# Tuning a nanobody against a bacterial DUF488 protein

The surface this nanobody covered on its target, a bacterial DUF488 domain-containing protein, was built mostly from loops and helices. It mixed aromatic and aliphatic side chains with charged ones.

Target sequence: MPIKTKRWVVPAEPDDGLRVLICRYRPRGVTKAKETWDVWMRDLAPSPELFDAFYGKGQTPITLDAYRERYMSEMQAQQEKIAELAARVDRGETVTLLCSKDCILEQVCHRTLLAELIEAARKR

Starting nanobody: QLQLVESGGGLVQAGGSMRLSCAASGTISIYFMGWHRQAPGKQRELVAKIVRTLIEYDDSVKGRFTISRDNTKNTVYLQMNSLKVEDTAVYYCAASDPRFGDWDYWGQGTQVTVSS

The predicted pose of the binder on its target:
Amino acid sequence: MPIKTKRWVVPAEPDDGLRVLICRYRPRGVTKAKETWDVWMRDLAPSPELFDAFYGKGQTPITLDAYRERYMSEMQAQQEKIAELAARVDRGETVTLLCSKDCILEQVCHRTLLAELIEAARKR
Amino acid sequence: QLQLVESGGGLVQAGGSMRLSCAASGTISIYFMGWHRQAPGKQRELVAKIVRTLIEYDDSVKGRFTISRDNTKNTVYLQMNSLKVEDTAVYYCAASDPRFGDWDYWGQGTQVTVSS
């Protein structure tokens, strides 16, 4: 598959290609020497504000549909990064998106939405 | 600073049911809440986790265990049905900050013993 998704703790495989960490916050307890990702693109993760809105920190949690809509809106500002990842895939490279180690289910995780955005940004 | 206290453990016959509770000292709505277990001589393993309405189970307990929570009581539950001898373990309640995915807060544990 040209676009793969994994939790960052899952061991790297030879066919992962470019490994992109898409967590808002750097994994704790990981030294530079032990990093398994090639690049960290924190702005491809939900903003702290969207994160707090979804989980209900100090507010009523927003719906999953509202979360998805707001994430897609936030990624409008990230079109350059998304286009670069799409171009790599168009050249035949694999891109592996790495989310948090305790990421719960595809319907919440932005890795799925981001993979869709990268696929949509590929050449026509 | 979140404190977690488990209760409801004990002795039960195989095939039986048991419900565990985990009382939290503060708001749990923003955390991944989870149940872990540790059998004698084995590594602690995640059994079930919940955030909002989203739930994941270990394959060994799917269809038999149900995690739920009541945010107004700051309490998490584990309903265990069709219990097996291999479910015997100390059960721990834990909370994880979803930003990092680390289990930072733990209860003291409650023993569940399933007899044949």
């Amino acid at each position: 598959m040209p676009i793969k998704t994994k939790r960052w703790v899952v061991p790297a495989e030879p066919d992962d290609g470019l490994r992109v960490l898409i967590c808002r916050y750097r994994p704790r307890g990981v030294t530079k020497a032990k990093e398994t990702w090639d690049v960290w693109m924190r702005d491809l993760a939900p903003s702290p504000e969207l994160f707090d809105a979804f989980y209900g920190k100090g507010q009523t949690p927003i719906t999953l549909d509202a979360y998805r809509e707001r994430y897609m809106s936030e990624m409008q500002a990230q079109q350059e990064k998304i286009a670069e990842l799409a171009a790599r895939v168009d050249r035949g490279e694999t891109v592996t998106l790495l989310c948090s180690k305790d990421c719960i289910l595809e319907q919440v995780c932005h890795r799925t939405l981001l993979a869709e955005l990268i696929e949509a940004a590929r050449k026509r | 600073q979140l404190q977690l206290v488990e209760s409801g453990g004990g002795l039960v016959q195989a095939g039986g049911s048991m419900r565990l509770s985990c009382a939290a000292s503060g708001t749990i709505s923003i955390y991944f809440m989870g149940w872990h277990r540790q059998a004698p001589g084995k590594q602690r393993e995640l059994v079930a986790k919940i955030v909002r309405t989203l739930i994941e189970y270990d394959d060994s307990v799917k269809g038999r265990f149900t995690i739920s929570r009541d945010n107004t009581k700051n309490t998490v539950y584990l309903q265990m049905n069709s219990l097996k001898v291999e479910d015997t373990a100390v059960y721990y309640c834990a909370a994880s900050d979803p930003r990092f995915g680390d289990w930072d807060y733990w209860g003291q544990g409650t023993q569940v013993t399933v007899s044949s």

All structures and binding effects described here came from prediction, not from laboratory tests. Each design was made from, and compared with, the best one so far, called the reference. Replacements were carried forward only when they beat it. Numbering runs sequentially along each chain rather than following an antibody scheme.

## L54K+G101I

After L54K+G101I, the binder was predicted to hold the target far more loosely than the starting reference did. In CDR2, L54 had rested against target I104, L105 and V108, while G101 in CDR3 had grazed target K101 and D102. The variant had no reliable placement. A charge among hydrophobic groups, or bulk in place of glycine, could have been responsible.

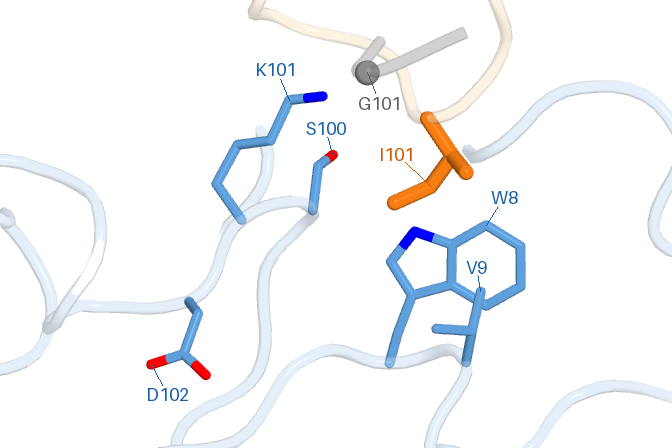
G101I beside target K101 and D102, with the old residue in gray, the new side chain in orange and target residues in blue. Only one of the repeated predictions is pictured each time, with dashes for its possible hydrogen bonds; the description keeps to bonds found in a majority of the models.

## I55T+F100L

The computed effect of I55T+F100L on binding was strongly negative. I55 in CDR2 had only brushed target I104, whereas F100 in CDR3 had lain against target Y25 and R28. No convincing complex emerged. Aromatic rings pair well with tyrosine and arginine, making the lost ring a plausible cause, though neither replacement was tested alone.

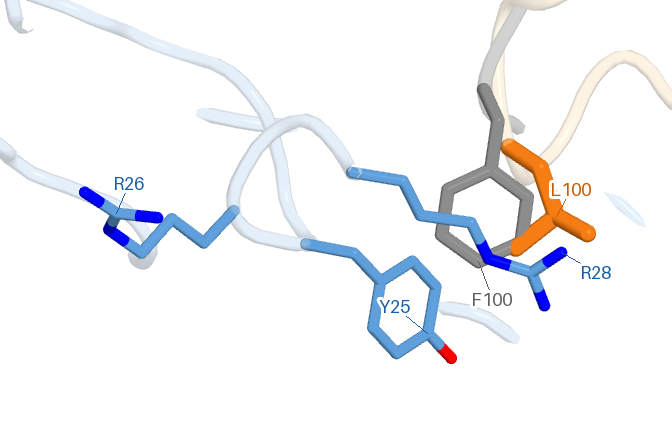
F100L with target Y25, R26 and R28.

## F32A+R52V

In the F32A+R52V variant, predicted recognition of the target improved over the reference. F32 in CDR1 had touched target Y55, D102 and I104, and alanine kept no lasting contact. In CDR2, valine gave up arginine's hydrogen bonds to the backbone of target F54 and I62, but still met F54 and P61 and added Y55.

A compact hydrophobic group may have suited those rings, although the credit could not be divided. This design became the reference.

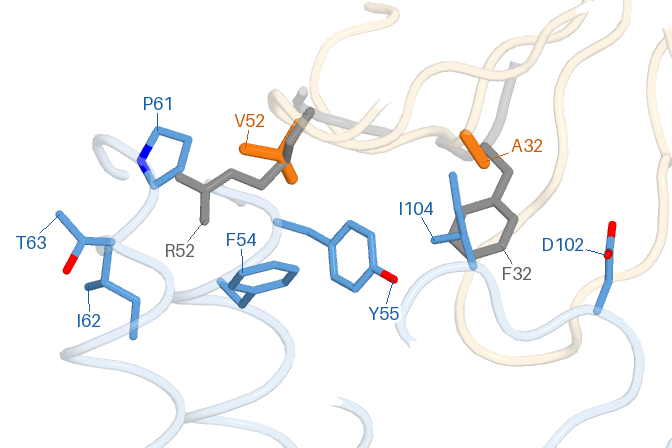
R52V and F32A with target F54, Y55, P61, D102 and I104.

## V51A

V51A fell far short of the new reference in modelled binding. The CDR2 valine had sat against target Y55 and I104, and with alanine the binder found no dependable position. In this setting, the two deleted methyl groups probably supplied needed packing.

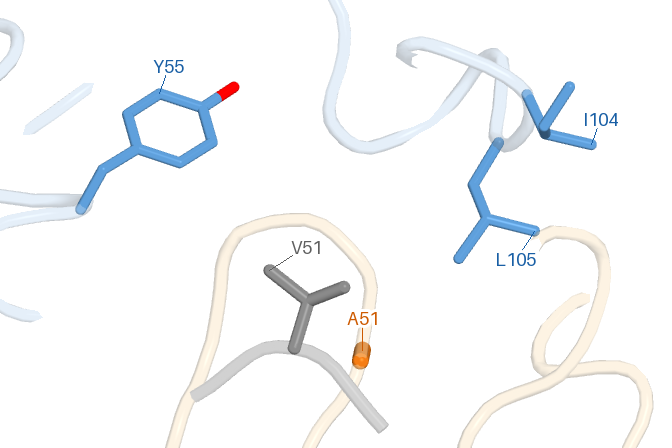
V51A near target Y55, I104 and L105.

## S29Y

With S29Y, the binder's expected grip was much looser than the reference's. S29 in CDR1 had only skimmed target Y55, and the variant's binding geometry was uncertain. A large ring may not have fitted, but such a faint original contact explained little.

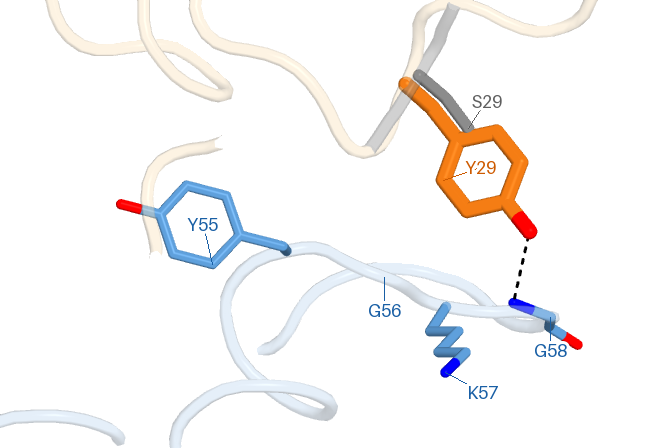
S29Y beside target Y55, G56 and K57.

## V52F+F100Y

Computed against the reference, V52F+F100Y was strongly unfavorable for binding. Binder V52 had nestled against target F54, Y55 and P61, and binder F100 against target Y25 and R28. The new contacts could not be established. Both replacements added size, so either might have crowded its site.

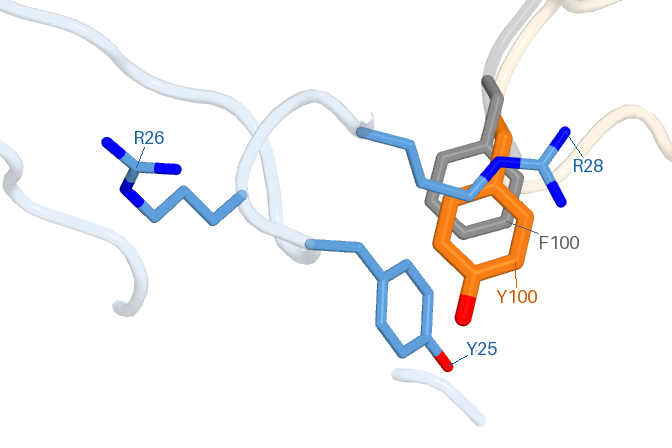
F100Y with target Y25, R26 and R28.

## V51Y+E56W

The V51Y+E56W variant was predicted to recognize the target far less well than the reference. Both original CDR2 residues had contacted target I104, with the valine also reaching Y55. No clear docking arrangement remained, perhaps because that space could not take two large aromatics.

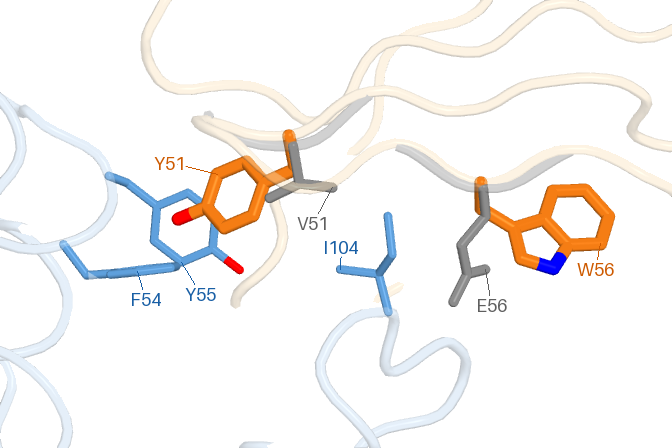
V51Y+E56W laid onto the earlier design's pose, with target F54, Y55 and I104.

## D102L

D102L trailed the reference by a wide margin in predicted binding. The binder's D102, in CDR3, had formed salt bridges with target R28 and K101 and also leaned on R28. The variant could not be placed with confidence. Leucine cannot pair with positive charges, which likely explained the loss.

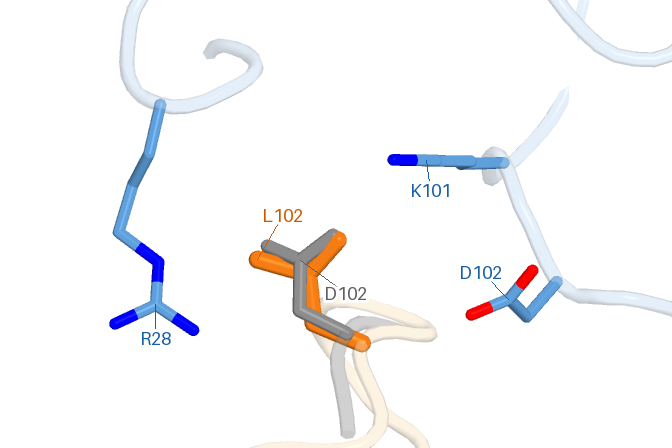
Binder D102L facing target R28, K101 and D102.

## P98G+R99Y

After P98G+R99Y, the modelled hold was far weaker than the reference's. In CDR3, P98 had pressed against target F51 and Y55, and R99 against target Y25 and F51. The variant's orientation was unresolved. Glycine may have loosened a loop stiffened by proline, or tyrosine may have fitted less well than flexible arginine.

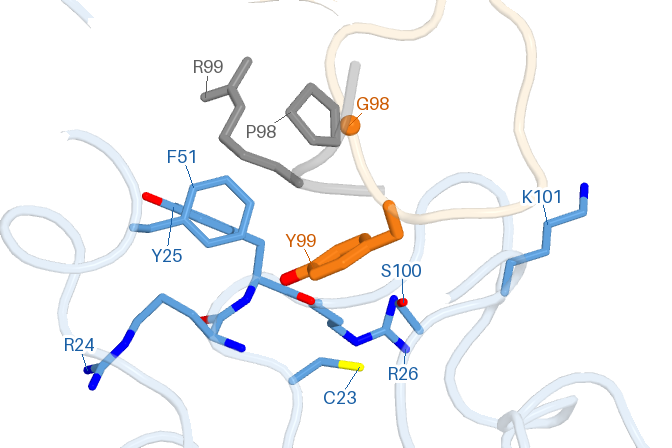
P98G+R99Y laid onto the earlier design's pose, with target residues including Y25 and F51.

## L54F+D104N

The calculated outcome of L54F+D104N was sharply negative for binding. Binder L54 had contacted target L105, and D104 in CDR3 had made a salt bridge with target R28. No trustworthy complex resulted. Asparagine keeps roughly aspartate's shape without its charge, suggesting one cause, though the bulkier phenylalanine could also have contributed.

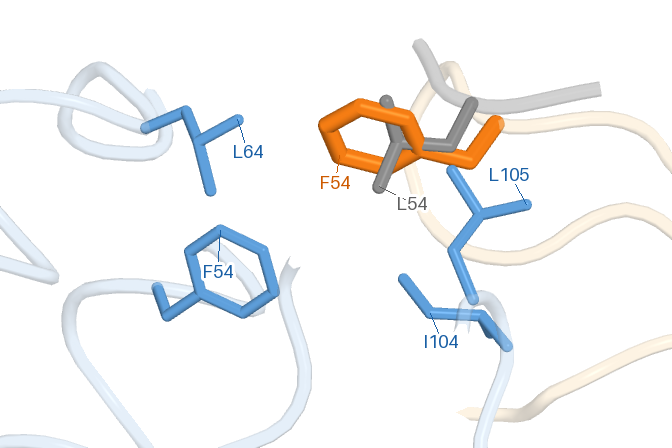
Binder L54F near target F54, L64, I104 and L105.

## V51L

In the V51L variant, predicted recognition was poorer than in the reference. Leucine met target Y55 and I104 just as valine had, so the contacts did not explain the decline. Its longer shape may simply have fitted less comfortably.

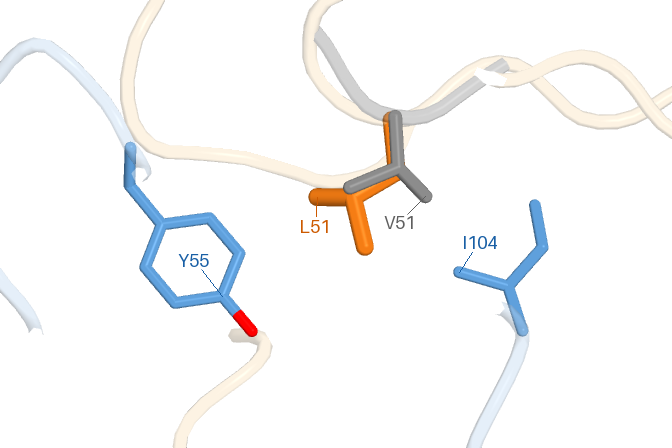
V51L with target Y55 and I104.

## I30W+V51W

I30W+V51W underperformed the reference in computed binding. In CDR1, W30 kept isoleucine's contact with target K57 and added Y55. Binder W51 hydrogen-bonded to target Y55 and lay against Y55 and D102, but no longer met I104.

Elsewhere, binder K49 lost target I104, and binder V52 lost target P61. The large rings may have gained their contacts at their neighbors' expense.

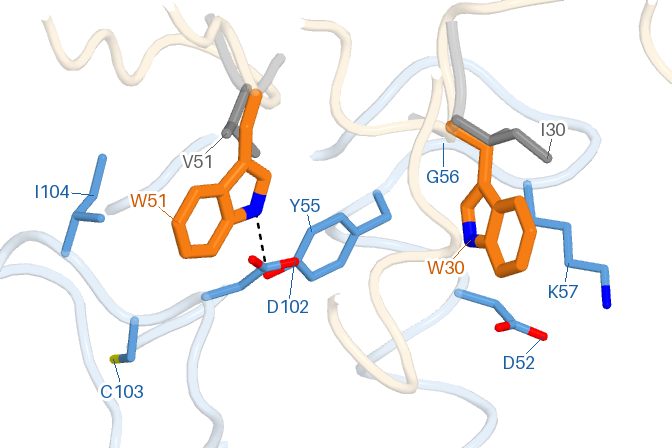
I30W+V51W with target Y55, K57, D102 and I104.

## R99S+G101A

After R99S+G101A, the binder was predicted to hold the target far more loosely than the reference did. Binder R99 had stretched along target Y25 and F51, while binder G101 had made only glancing contact with target K101 and D102. The variant settled into no clear position. Serine may have been too short to cover those rings, or the loop may have needed glycine's flexibility.

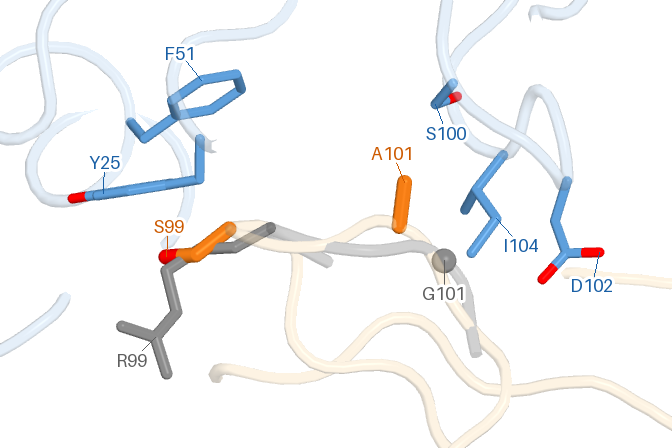
R99S+G101A with target Y25, F51, S100, D102 and I104.

## A32I

Computed against the reference, A32I was positive for binding. Alanine had lacked a consistent partner, whereas isoleucine reached from CDR1 to target D102. That added packing apparently outweighed the lost contact between binder L54 and target L105. A32I joined R52V in the new reference.

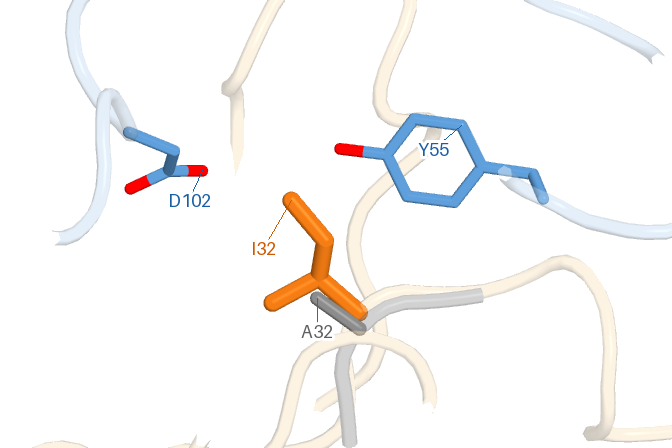
A32I with target Y55 and D102.

## V51A+I55T

In the V51A+I55T variant, predicted recognition of the target was greatly improved over the reference. Binder A51 touched target L105 in place of valine's partners, Y55 and I104. Binder I55 had lacked a lasting contact, but T55 made a backbone hydrogen bond to target Q107. Binder I32 also picked up target C103 and I104, while binder K49 came close to the similarly charged target R7.

These shifts suggested that the interface had settled into a different fit. V51A had been strongly unfavorable when the binder carried A32 and I55, so its effect probably depended on I32, T55 or both. The pair was carried forward into the new reference.

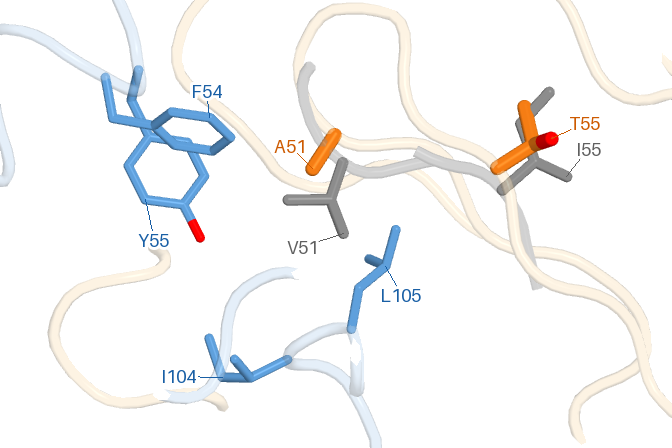
V51A+I55T with target F54, Y55, I104 and L105.

## W103Y

W103Y fell far behind the reference in modelled binding. The CDR3 tryptophan had rested on target C103, whereas tyrosine hydrogen-bonded to target D102. Binder K49 exchanged its hydrogen bond to the backbone of target D102 for a salt bridge with that residue, and moved away from target R7. Binder K49 and A51 both gained target I104, and binder I32 lost target C103.

Several of these changes looked favorable, so the contacts did not fully explain the drop. The packing around target C103 may have been worth more than the new polar bonds.

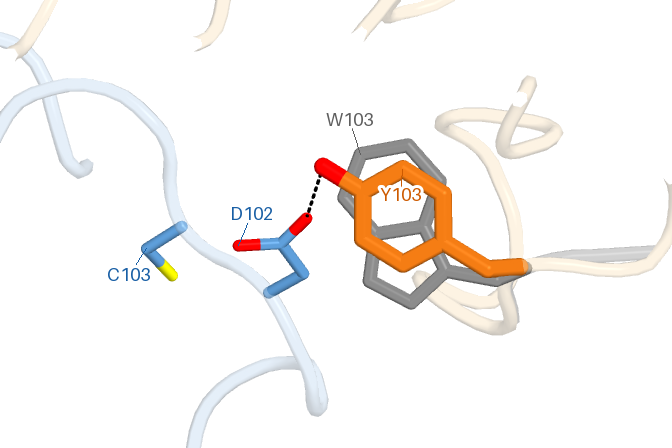
W103Y with target D102 and C103.

## The final sequence

The best design overall was the V51A+I55T variant, which differed from the start by F32I+V51A+R52V+I55T. It was predicted to bind far better than the starting nanobody, and its interface was modelled with confidence.

Final nanobody: QLQLVESGGGLVQAGGSMRLSCAASGTISIYIMGWHRQAPGKQRELVAKIAVTLTEYDDSVKGRFTISRDNTKNTVYLQMNSLKVEDTAVYYCAASDPRFGDWDYWGQGTQVTVSS

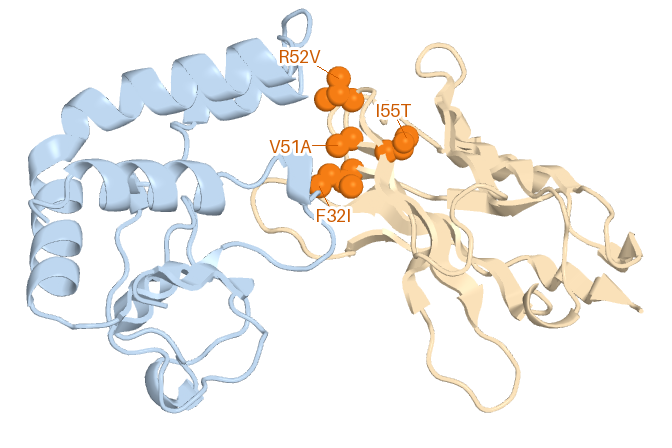
The final complex, with the target in pale blue, the binder in pale orange and the side chains that differ from the start as orange spheres.

## What this target wants from a binder

The predictions favored leaving CDR3 intact. Acidic side chains at binder 102 and 104 paired with target R28, the first also reaching target K101. Binder P98, R99 and F100 together covered the rings of target Y25, F51 and Y55, and binder W103 lay on target C103. Every design that altered this loop fared far worse, although only D102L and W103Y were tested alone.

In CDR1 and CDR2, the predictions favored modestly sized aliphatic side chains: isoleucine at binder 32 against target C103 and I104, valine at binder 52 against target F54, Y55 and P61, and leucine at binder 54 against target F54 and L64. Binder 51 did best when small, with valine preferred in the earlier setting and alanine favored only alongside I32 and T55. Binder K49, T55 and E56 added hydrogen bonds to the target's stretch from D102 to Q107.

The predictions argued against removing the CDR3 acids, replacing binder G101, or adding a charge at binder 54. They also disfavored new aromatic rings at binder 29, 30, 51, 52, 54 and 56, though most of this evidence came from paired replacements. Overall, they favored compact, well-fitted side chains in the first two loops beside an acidic, aromatic CDR3.